Target, a ferrous iron transporter FeoA-like domain-containing protein from Verrucomicrobiaceae: MSNLALHLERDSALTLSQASTGCDFQIRAVDGPACRQLRDIGFCEQMRVRKLTNGRNMLCTVCGTRLALSKDLADQIQVIPA

Starting antibody Fv, with heavy (HC) and light (LC) chains each numbered sequentially: VH: QVQLVQSGPEVKKPGTSMKISCKASGFPITELSIQWVRQARGQRLEWIGWIELGSDNTNYAQKFQERVTITRDMSTSTAYMELSSLRSEDTAVYYCAAEADPEYDKDYWGQGTLVTVSS VL: DIQMTQSPSSLSASVGDRVTITCRASQSVLSSINWYQQKPGRAPKLLIYANSNLESGVPSRFSGSGSGTDFTLTISSLQPEDFATYYCQQVFVFPMTFGQGTKLEIK

Here is the predicted structure of the unmutated complex.
């Protein structure tokens, strides 16, 4: 069963931890206990993000900066394809 | 079995280079990242650099930027770290460590490679 | 670069004691802290990732807490096998720096 087909058939809202590596996404919402801190470092609605690696520390770029986020933090960031 | 295996110990003279291999077995290598860390006797762990195996992107600590090169060979699932212009203070155990896909619920470290730099 | 400062540098404690080790970051790292245990001649072993998540196979007497700049590793009831050096590492931004280590010795 193709994971790409399932991805294409769903509502586009994902968490950053669910997002594919190497693709650009746009932040739709930041919601959770760390949302203020995440916004302060550049994870704001409308901003572009690219996930570079999976793992316990998910490397991503936002605002030209490379940051690593835990799954718990990445789960607080909703994204849609850019 | 999932593991990282490093090349054996080296004795080097100052001013030369050394190159350590780190072979990743049993990993899905396209999203694997390798960090390189060293530890001199009795000292703290020191982060050297990082490579994303799929993209070949690297990041180096500023201290090592001018002397370190991290590379990879996807056909052998092997990362390499080369340090040039060696000094006696580069004597340390060098480790590679991997972070795999979230579905691999473990942290993996190589066994370490002792590099001794002596005149 | 974010500097990680551990406290204390060493400590002695008895089996059964509650032990705390602290780690302070020079800038906020949110919750992006790993804790490692290292025994002589061995590679570090991950204990805690993302500040408070226990690595598989790590005993529940180990826990992590804190956020932002101040973090604590706690061993609730020290066991003889817990003799080691403990390191924190921020894994938020490059370079992913380590604390200087805390050597734990049993009295």

All structures and effects on binding described here are a model's predictions, and none has been measured.

## Trial 1

HC E52R/E99L/P102S with LC V93Q is predicted to weaken binding relative to the starting design. Originally, HC Glu52 forms a salt bridge with target Arg66, HC Glu99 hydrogen-bonds to target Asn57, and HC Pro102 rests on target Gly55. The variant cannot be placed reliably. Charge repulsion from the new arginine and leucine's lack of side-chain hydrogen bonds are both plausible causes.

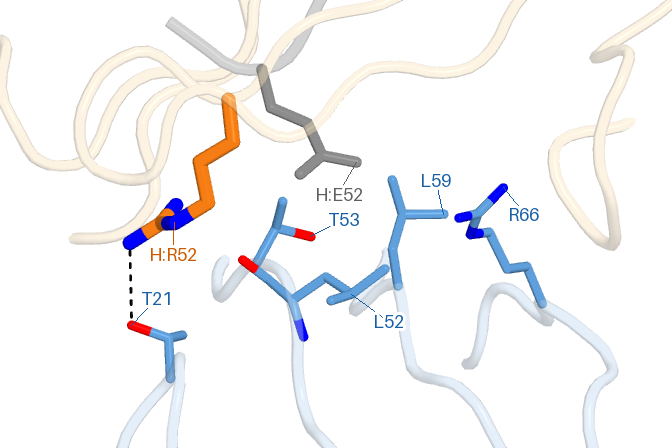
HC E52R, old side chain in gray and new in orange, with target Thr21, Leu52, Thr53, Leu59 and Arg66 in blue. In every panel, a dashed line is a polar contact in that particular model; the text goes by what most predictions agree on, which may be fewer bonds.

## Trial 2

HC N59Y with LC Y49L/N53A/F92I scores below the starting design. The replacements remove two aromatic rings, LC Tyr49 against target Arg56 and LC Phe92 against target Ile41. Smaller aliphatic groups may cover these surfaces less well, but the modelled complex is too uncertain to tell.

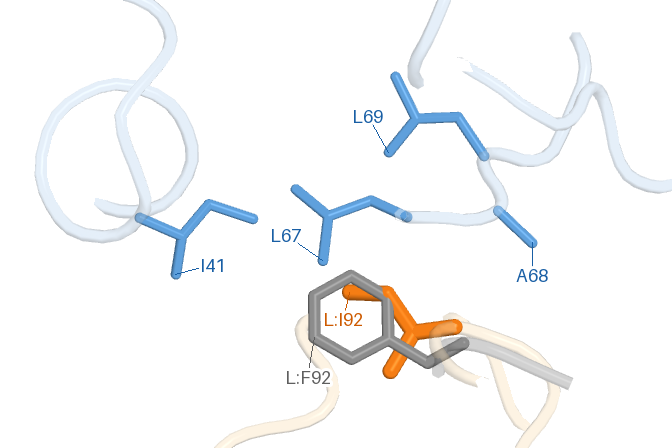
LC F92I beside target Ile41, Leu67, Ala68 and Leu69.

## Trial 3

With HC E99D/D107Q, predicted affinity decreases. HC Asp107 only grazes target Arg56, so suspicion falls on HC Glu99, which hydrogen-bonds to both the backbone and side chain of target Asn57. Aspartate keeps the charge but is one methylene shorter and may not reach. No dependable structure is available to check this.

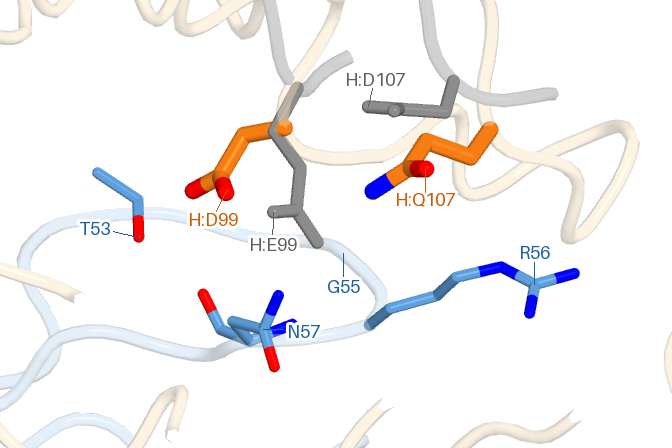
HC E99D/D107Q near target Gly55, Arg56 and Asn57.

## Trial 4

HC D101Y with LC F92W is predicted to impair binding, so the starting design remains the current lead. HC Asp101 lightly touches target Asn54 and Gly55, while LC Phe92 lies against target Ile41 and shares a backbone hydrogen bond with target Ala68. Either larger side chain might crowd the interface, although the variant's position on the target is unresolved.

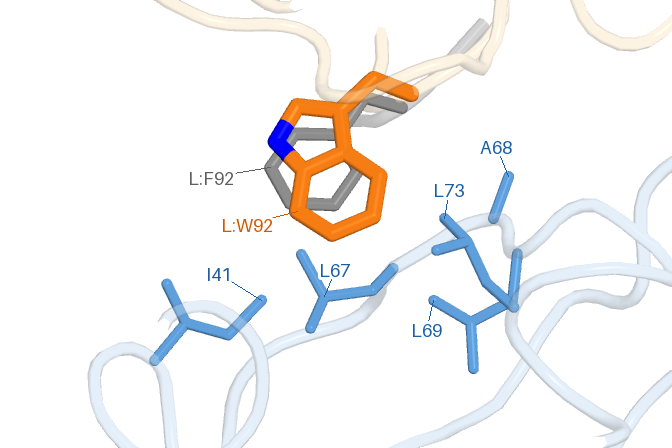
LC F92W with target Ile41, Ala68 and Leu73.

## Trial 5

Computed binding goes up with LC S31G/F92L, which becomes the current lead. LC Leu92 keeps the backbone hydrogen bond to target Ala68, without the ring's packing on target Ile41. LC Gly31 gives up faint contacts with target Ser70 and Leu73. No new contact explains the gain. Leucine may suit the backbone pairing better than β-branched isoleucine or bulky tryptophan, but none of them is tested alone.

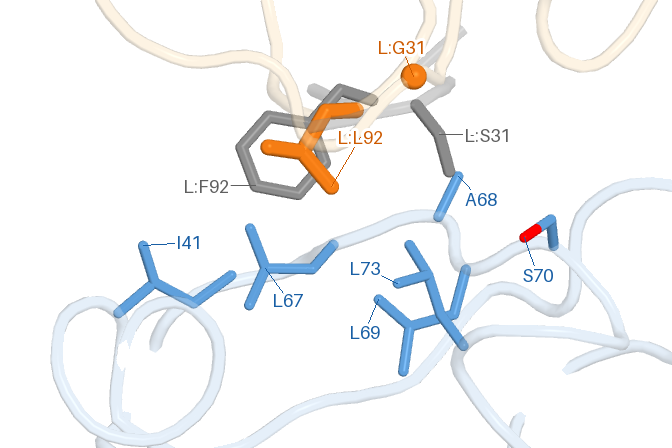
LC S31G/F92L facing target Ile41, Ala68, Ser70 and Leu73.

## Trial 6

LC L30I/N53R is predicted to strengthen binding greatly, and both replacements are carried forward. LC Asn53 has no stable partner, whereas the longer, positively charged arginine lies against target Asp72 and forms a salt bridge with it. LC Ile30 retains packing on target Gln37, Ile41 and Leu73 but loses target Leu38. Elsewhere, LC Leu46 gains contact with target Arg56. The new charge pair is the likeliest source of the gain.

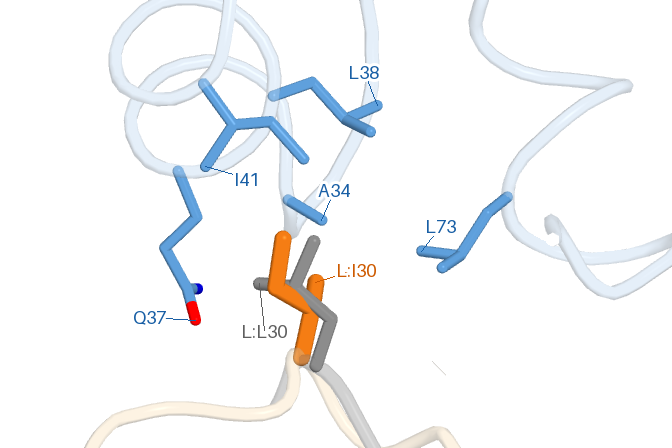
LC L30I among target Gln37, Leu38, Ile41 and Leu73.

## Trial 7

HC E52D/L53I with LC G31S/V93S scores above the current lead and takes its place. The shorter HC Asp52 still touches target Thr53 but loses target Leu59 and the salt bridge to target Arg66. HC Glu31 also loses its hydrogen bonds to the target.

HC Ile53 makes no lasting contact, and the two LC serines only skim the surface. The replaced residues therefore do not explain the gain, which may come from new packing of HC Trp50 on target Leu59 and LC Ile30 on target Leu38.

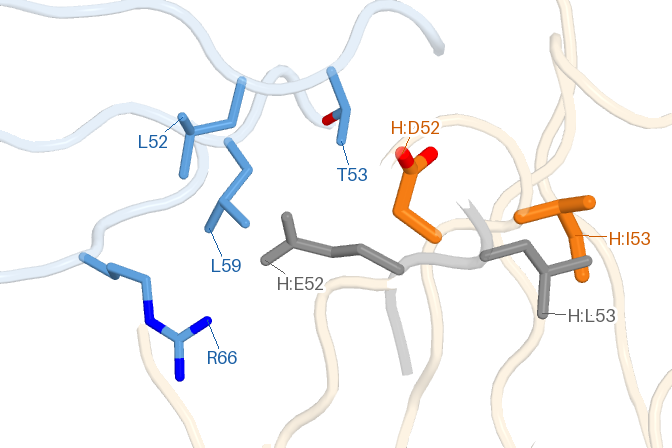
HC E52D/L53I near target Leu52, Thr53, Leu59 and Arg66.

## Trial 8

For HC S33H with LC A50V, computed binding goes down. Both original residues make only marginal contact. HC His33 adds hydrogen bonds to target Thr53 and the backbone of target Asn57, and LC Val50 settles against target Ser70 and Asp72. These additions leave the loss unexplained and show that extra contacts need not improve a design.

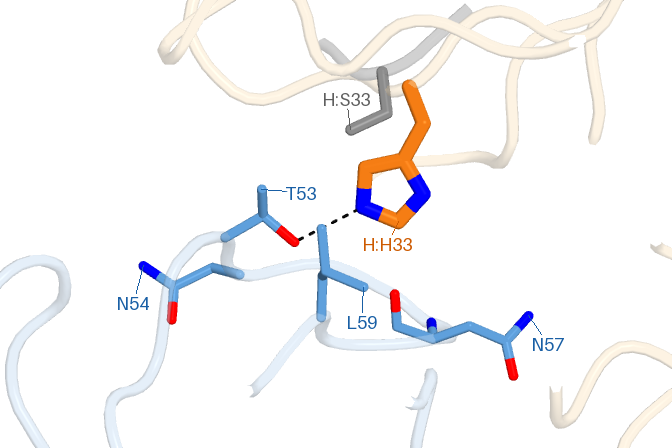
HC S33H with target Thr53, Asn54, Asn57 and Leu59.

## Trial 9

Predicted affinity decreases sharply with HC D105N/K106R and LC S31A/Y49R. In the current lead, target Arg56 lies against LC Tyr49 and hydrogen-bonds to the backbone of HC Asp105. The variant has no trustworthy binding mode. Removing an acid and adding a positive charge beside this arginine probably makes its surroundings unfavorable.

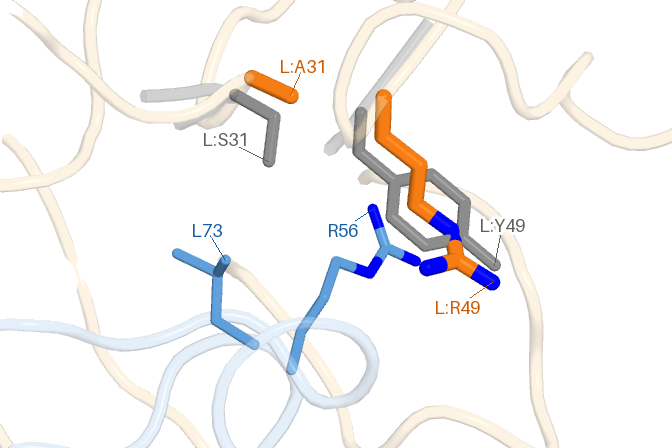
LC S31A/Y49R with target Arg56 and Leu73.

## Trial 10

HC D52P/T58N leaves predicted affinity about the same and is not adopted. HC Pro52 keeps the contact with target Thr53 and adds target Leu59, while the backbone hydrogen bond from HC position 58 to target Arg66 disappears. The effects may cancel, and an acid at HC position 52 appears dispensable.

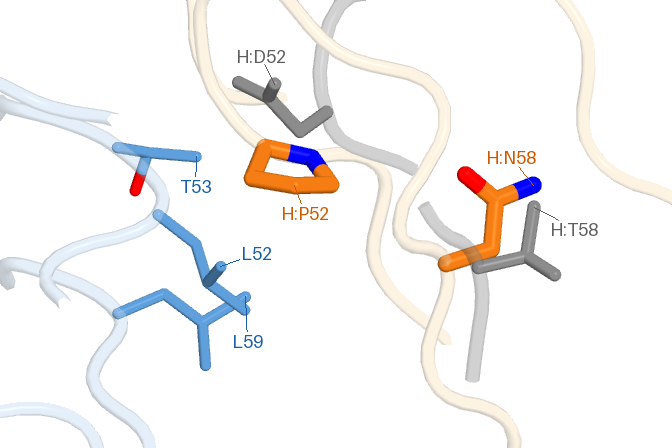
HC D52P/T58N near target Leu52, Thr53 and Leu59.

## Trial 11

HC W50F with LC I30M/S31A/Y49N scores far below the current lead. The smaller HC Phe50 keeps target Leu59 but loses target Thr53. LC Met30 adds contact with target Ile41, which LC Leu92 touches in the current lead and now releases. LC Asn49 still meets target Arg56, but that arginine loses its hydrogen bond to the HC Asp105 backbone. Reduced aromatic surface could be the cost, though no single replacement can be blamed.

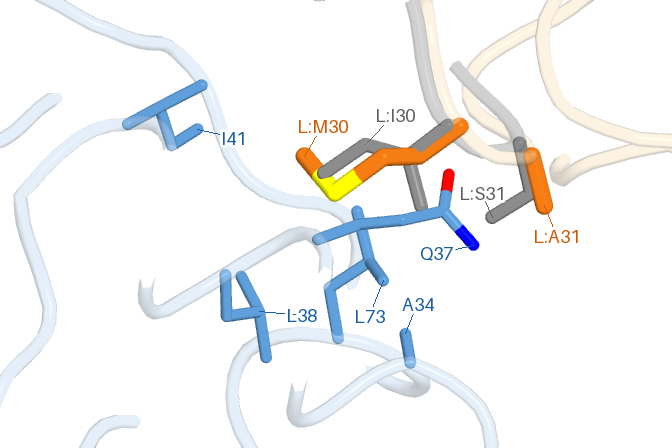
LC I30M/S31A against target Gln37, Leu38, Ile41 and Leu73.

## Trial 12

HC E99L/D101S is predicted to impair binding severely. The contacts change too little to account for this: HC position 99 loses a slight touch on target Asn57, and HC Ser101 brushes target Gly55. Removing two acids near target Arg56 may spoil the charge balance. Like trials 1 and 3, this suggests that HC position 99 needs both the length and the polar tip of glutamate.

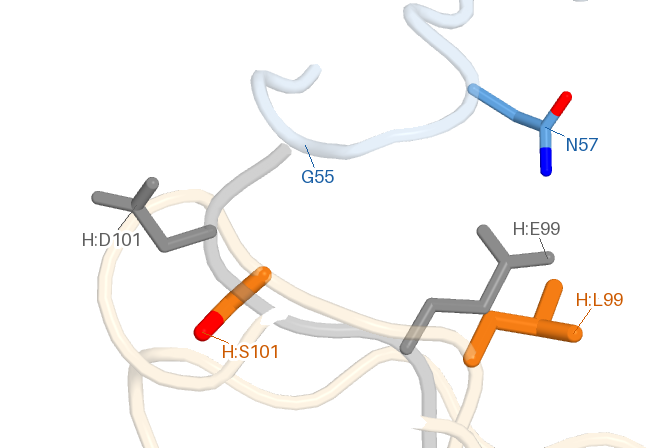
HC E99L/D101S beside target Gly55 and Asn57.

## Trial 13

With LC S31Y/Y49I, computed binding goes down steeply. Where serine only grazes target Leu73, LC Tyr31 covers target Asp72 and Leu73 and hydrogen-bonds to target Gln76. LC Ile49 still contacts target Arg56, so no lost contact explains the drop. Isoleucine may be a poor substitute for an aromatic face beside arginine's flat cationic group, consistent with the losses when LC Tyr49 becomes leucine, arginine or asparagine. The bulk of LC Tyr31 could also contribute.

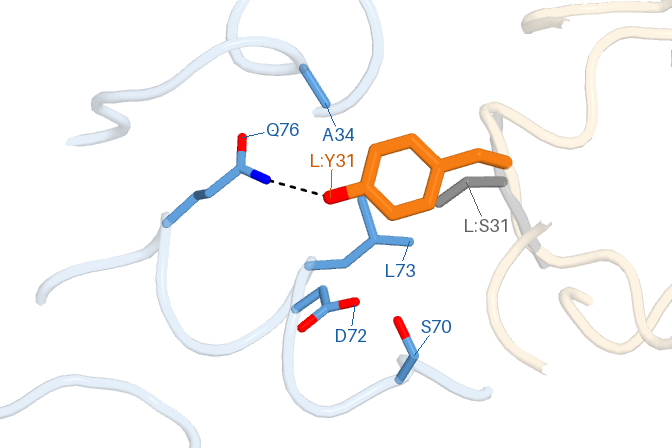
LC S31Y with target Ser70, Asp72, Leu73 and Gln76.

## Trial 14

HC W50H/D101G scores about level with the current lead, which stays in place. Histidine gives up tryptophan's packing on target Thr53 and only just reaches target Leu59. Meanwhile, HC Glu99 regains a hydrogen bond to the backbone of target Asn57. That bond, perhaps helped by a more flexible loop, may offset the lost packing.

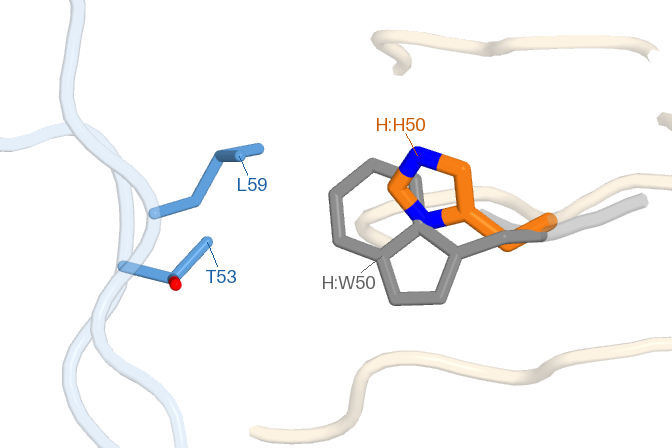
HC W50H next to target Thr53 and Leu59.

## Trial 15

HC N57E/T58I/D107E with LC M96F is predicted to improve binding and becomes the current lead. Unlike the shorter, neutral asparagine, HC Glu57 lies along target Leu59 and forms a salt bridge with target Arg66, which also gains a hydrogen bond from HC Asn59. LC Phe96 turns a marginal contact with target Ala68 into real packing.

These gains apparently outweigh two losses: the backbone hydrogen bond from HC position 58 to target Arg66, and the salt bridge from HC position 107 to target Arg56.

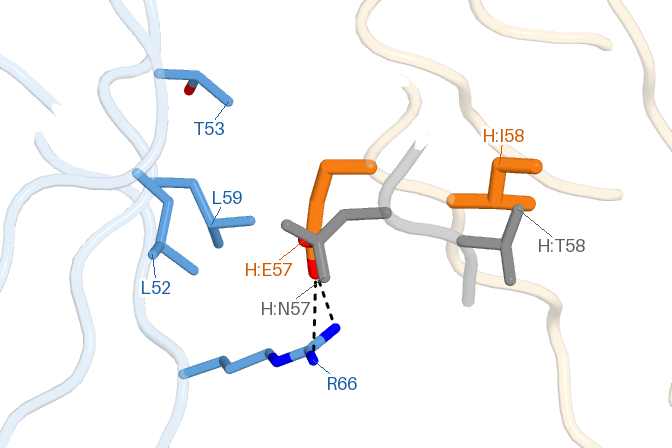
HC N57E/T58I with target Leu52, Thr53, Leu59 and Arg66.

## Trial 16

HC D52V with LC S32N/V91D/F94W is predicted to weaken binding substantially. HC Val52 still touches target Thr53, LC Asn32 gains hydrogen bonds to target Ala68 and Ser70, and LC Trp94 extends from target Leu59 to Arg66 and Leu67. LC Asp91 exchanges valine's packing on target Asn57 for hydrogen bonds. The contacts alone give no reason for the loss, but burying polar groups, especially a carboxylate, may cost more in desolvation than the new bonds return.

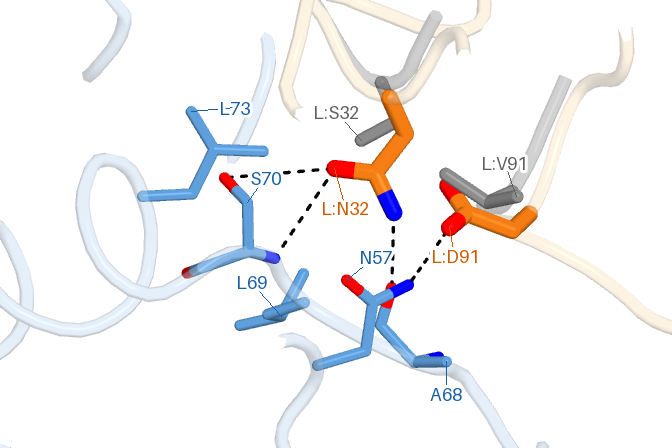
LC S32N/V91D near target Asn57, Ala68 and Ser70.

## Trial 17

Predicted affinity decreases with HC D101L and LC E55W. HC Leu101 gains packing on target Asn54, but LC Trp55 cannot keep glutamate's salt bridge to target Arg56. HC Glu99 and Glu107 pair with that arginine instead, while HC Trp50, Asn59 and Asp105 each lose a target contact. The substitute bridges seem insufficient to make up for the disruption.

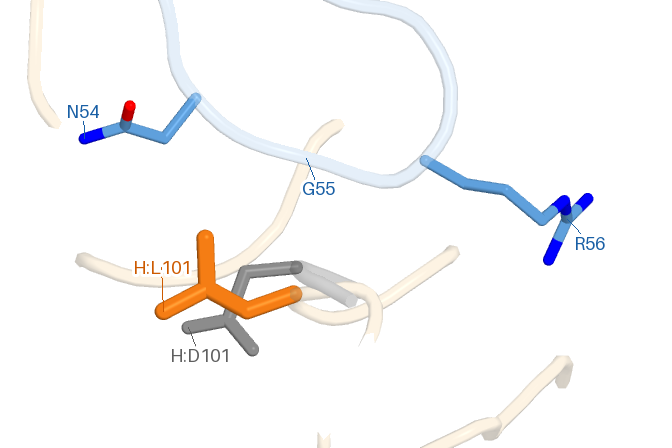
HC D101L beside target Asn54, Gly55 and Arg56.

## Trial 18

Computed binding is essentially unchanged by HC D101L/P102I, and the current lead is kept. HC Leu101 again meets target Asn54, while HC Ile102 loses proline's contact with target Gly55, possibly an even trade. Because D101L is tolerated here, LC E55W is the more likely cause of the decline in trial 17.

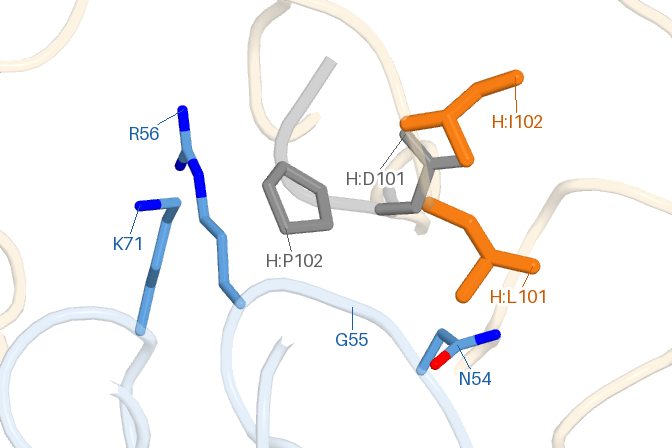
HC D101L/P102I with target Asn54, Gly55, Arg56 and Lys71.

## Overall best design

The design from trial 15 is the best overall, with predicted affinity far above that of the start. It carries HC E52D/L53I/N57E/T58I/D107E and LC L30I/N53R/F92L/V93S/M96F, with LC position 31 back at serine.

Final sequence: VH: QVQLVQSGPEVKKPGTSMKISCKASGFPITELSIQWVRQARGQRLEWIGWIDIGSDEINYAQKFQERVTITRDMSTSTAYMELSSLRSEDTAVYYCAAEADPEYDKEYWGQGTLVTVSS VL: DIQMTQSPSSLSASVGDRVTITCRASQSVISSINWYQQKPGRAPKLLIYANSRLESGVPSRFSGSGSGTDFTLTISSLQPEDFATYYCQQVLSFPFTFGQGTKLEIK

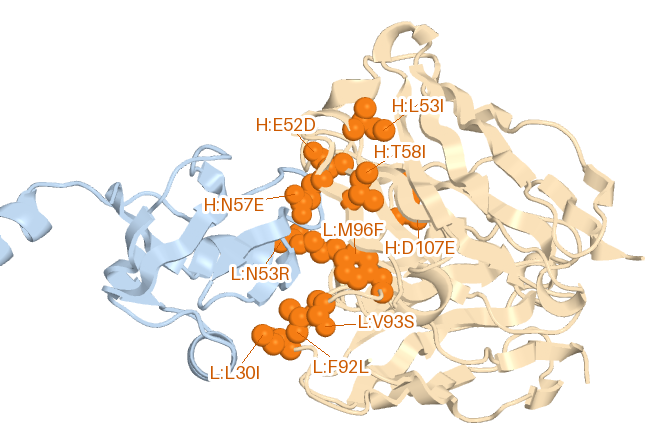
The whole final complex, target in pale blue and binder in pale orange, with side chains that differ from the start as orange spheres.

## What this target wants from a binder

The predictions favor complementary charges at three sites: LC Arg53 for target Asp72, HC Glu57 for target Arg66, and LC Glu55 for target Arg56. They also favor aromatic LC Tyr49 against target Arg56, and HC Glu99 reaching the backbone of target Asn57. Since every trial combines replacements, these individual preferences are inferences.

The modelled packing relies on medium-sized aliphatic residues, with LC Ile30 against target Gln37, Leu38 and Leu73, LC Val91 against target Asn57, and LC Leu92 against target Ile41 while its backbone pairs with target Ala68. Aromatic rings complete the surface, with HC Trp50 and LC Phe94 on target Leu59 and LC Phe96 on target Ala68. HC positions 50, 52, 101 and 102 appear to allow some variation.

The predictions argue against replacing LC Tyr49 or HC Glu99, removing the acid at LC position 55, or adding positive charge near the target's arginines. Bulk at LC position 31 and charge at LC position 91 are also suspect. Extra hydrogen bonds alone are a poor guide, since several variants gain them while predicted affinity falls.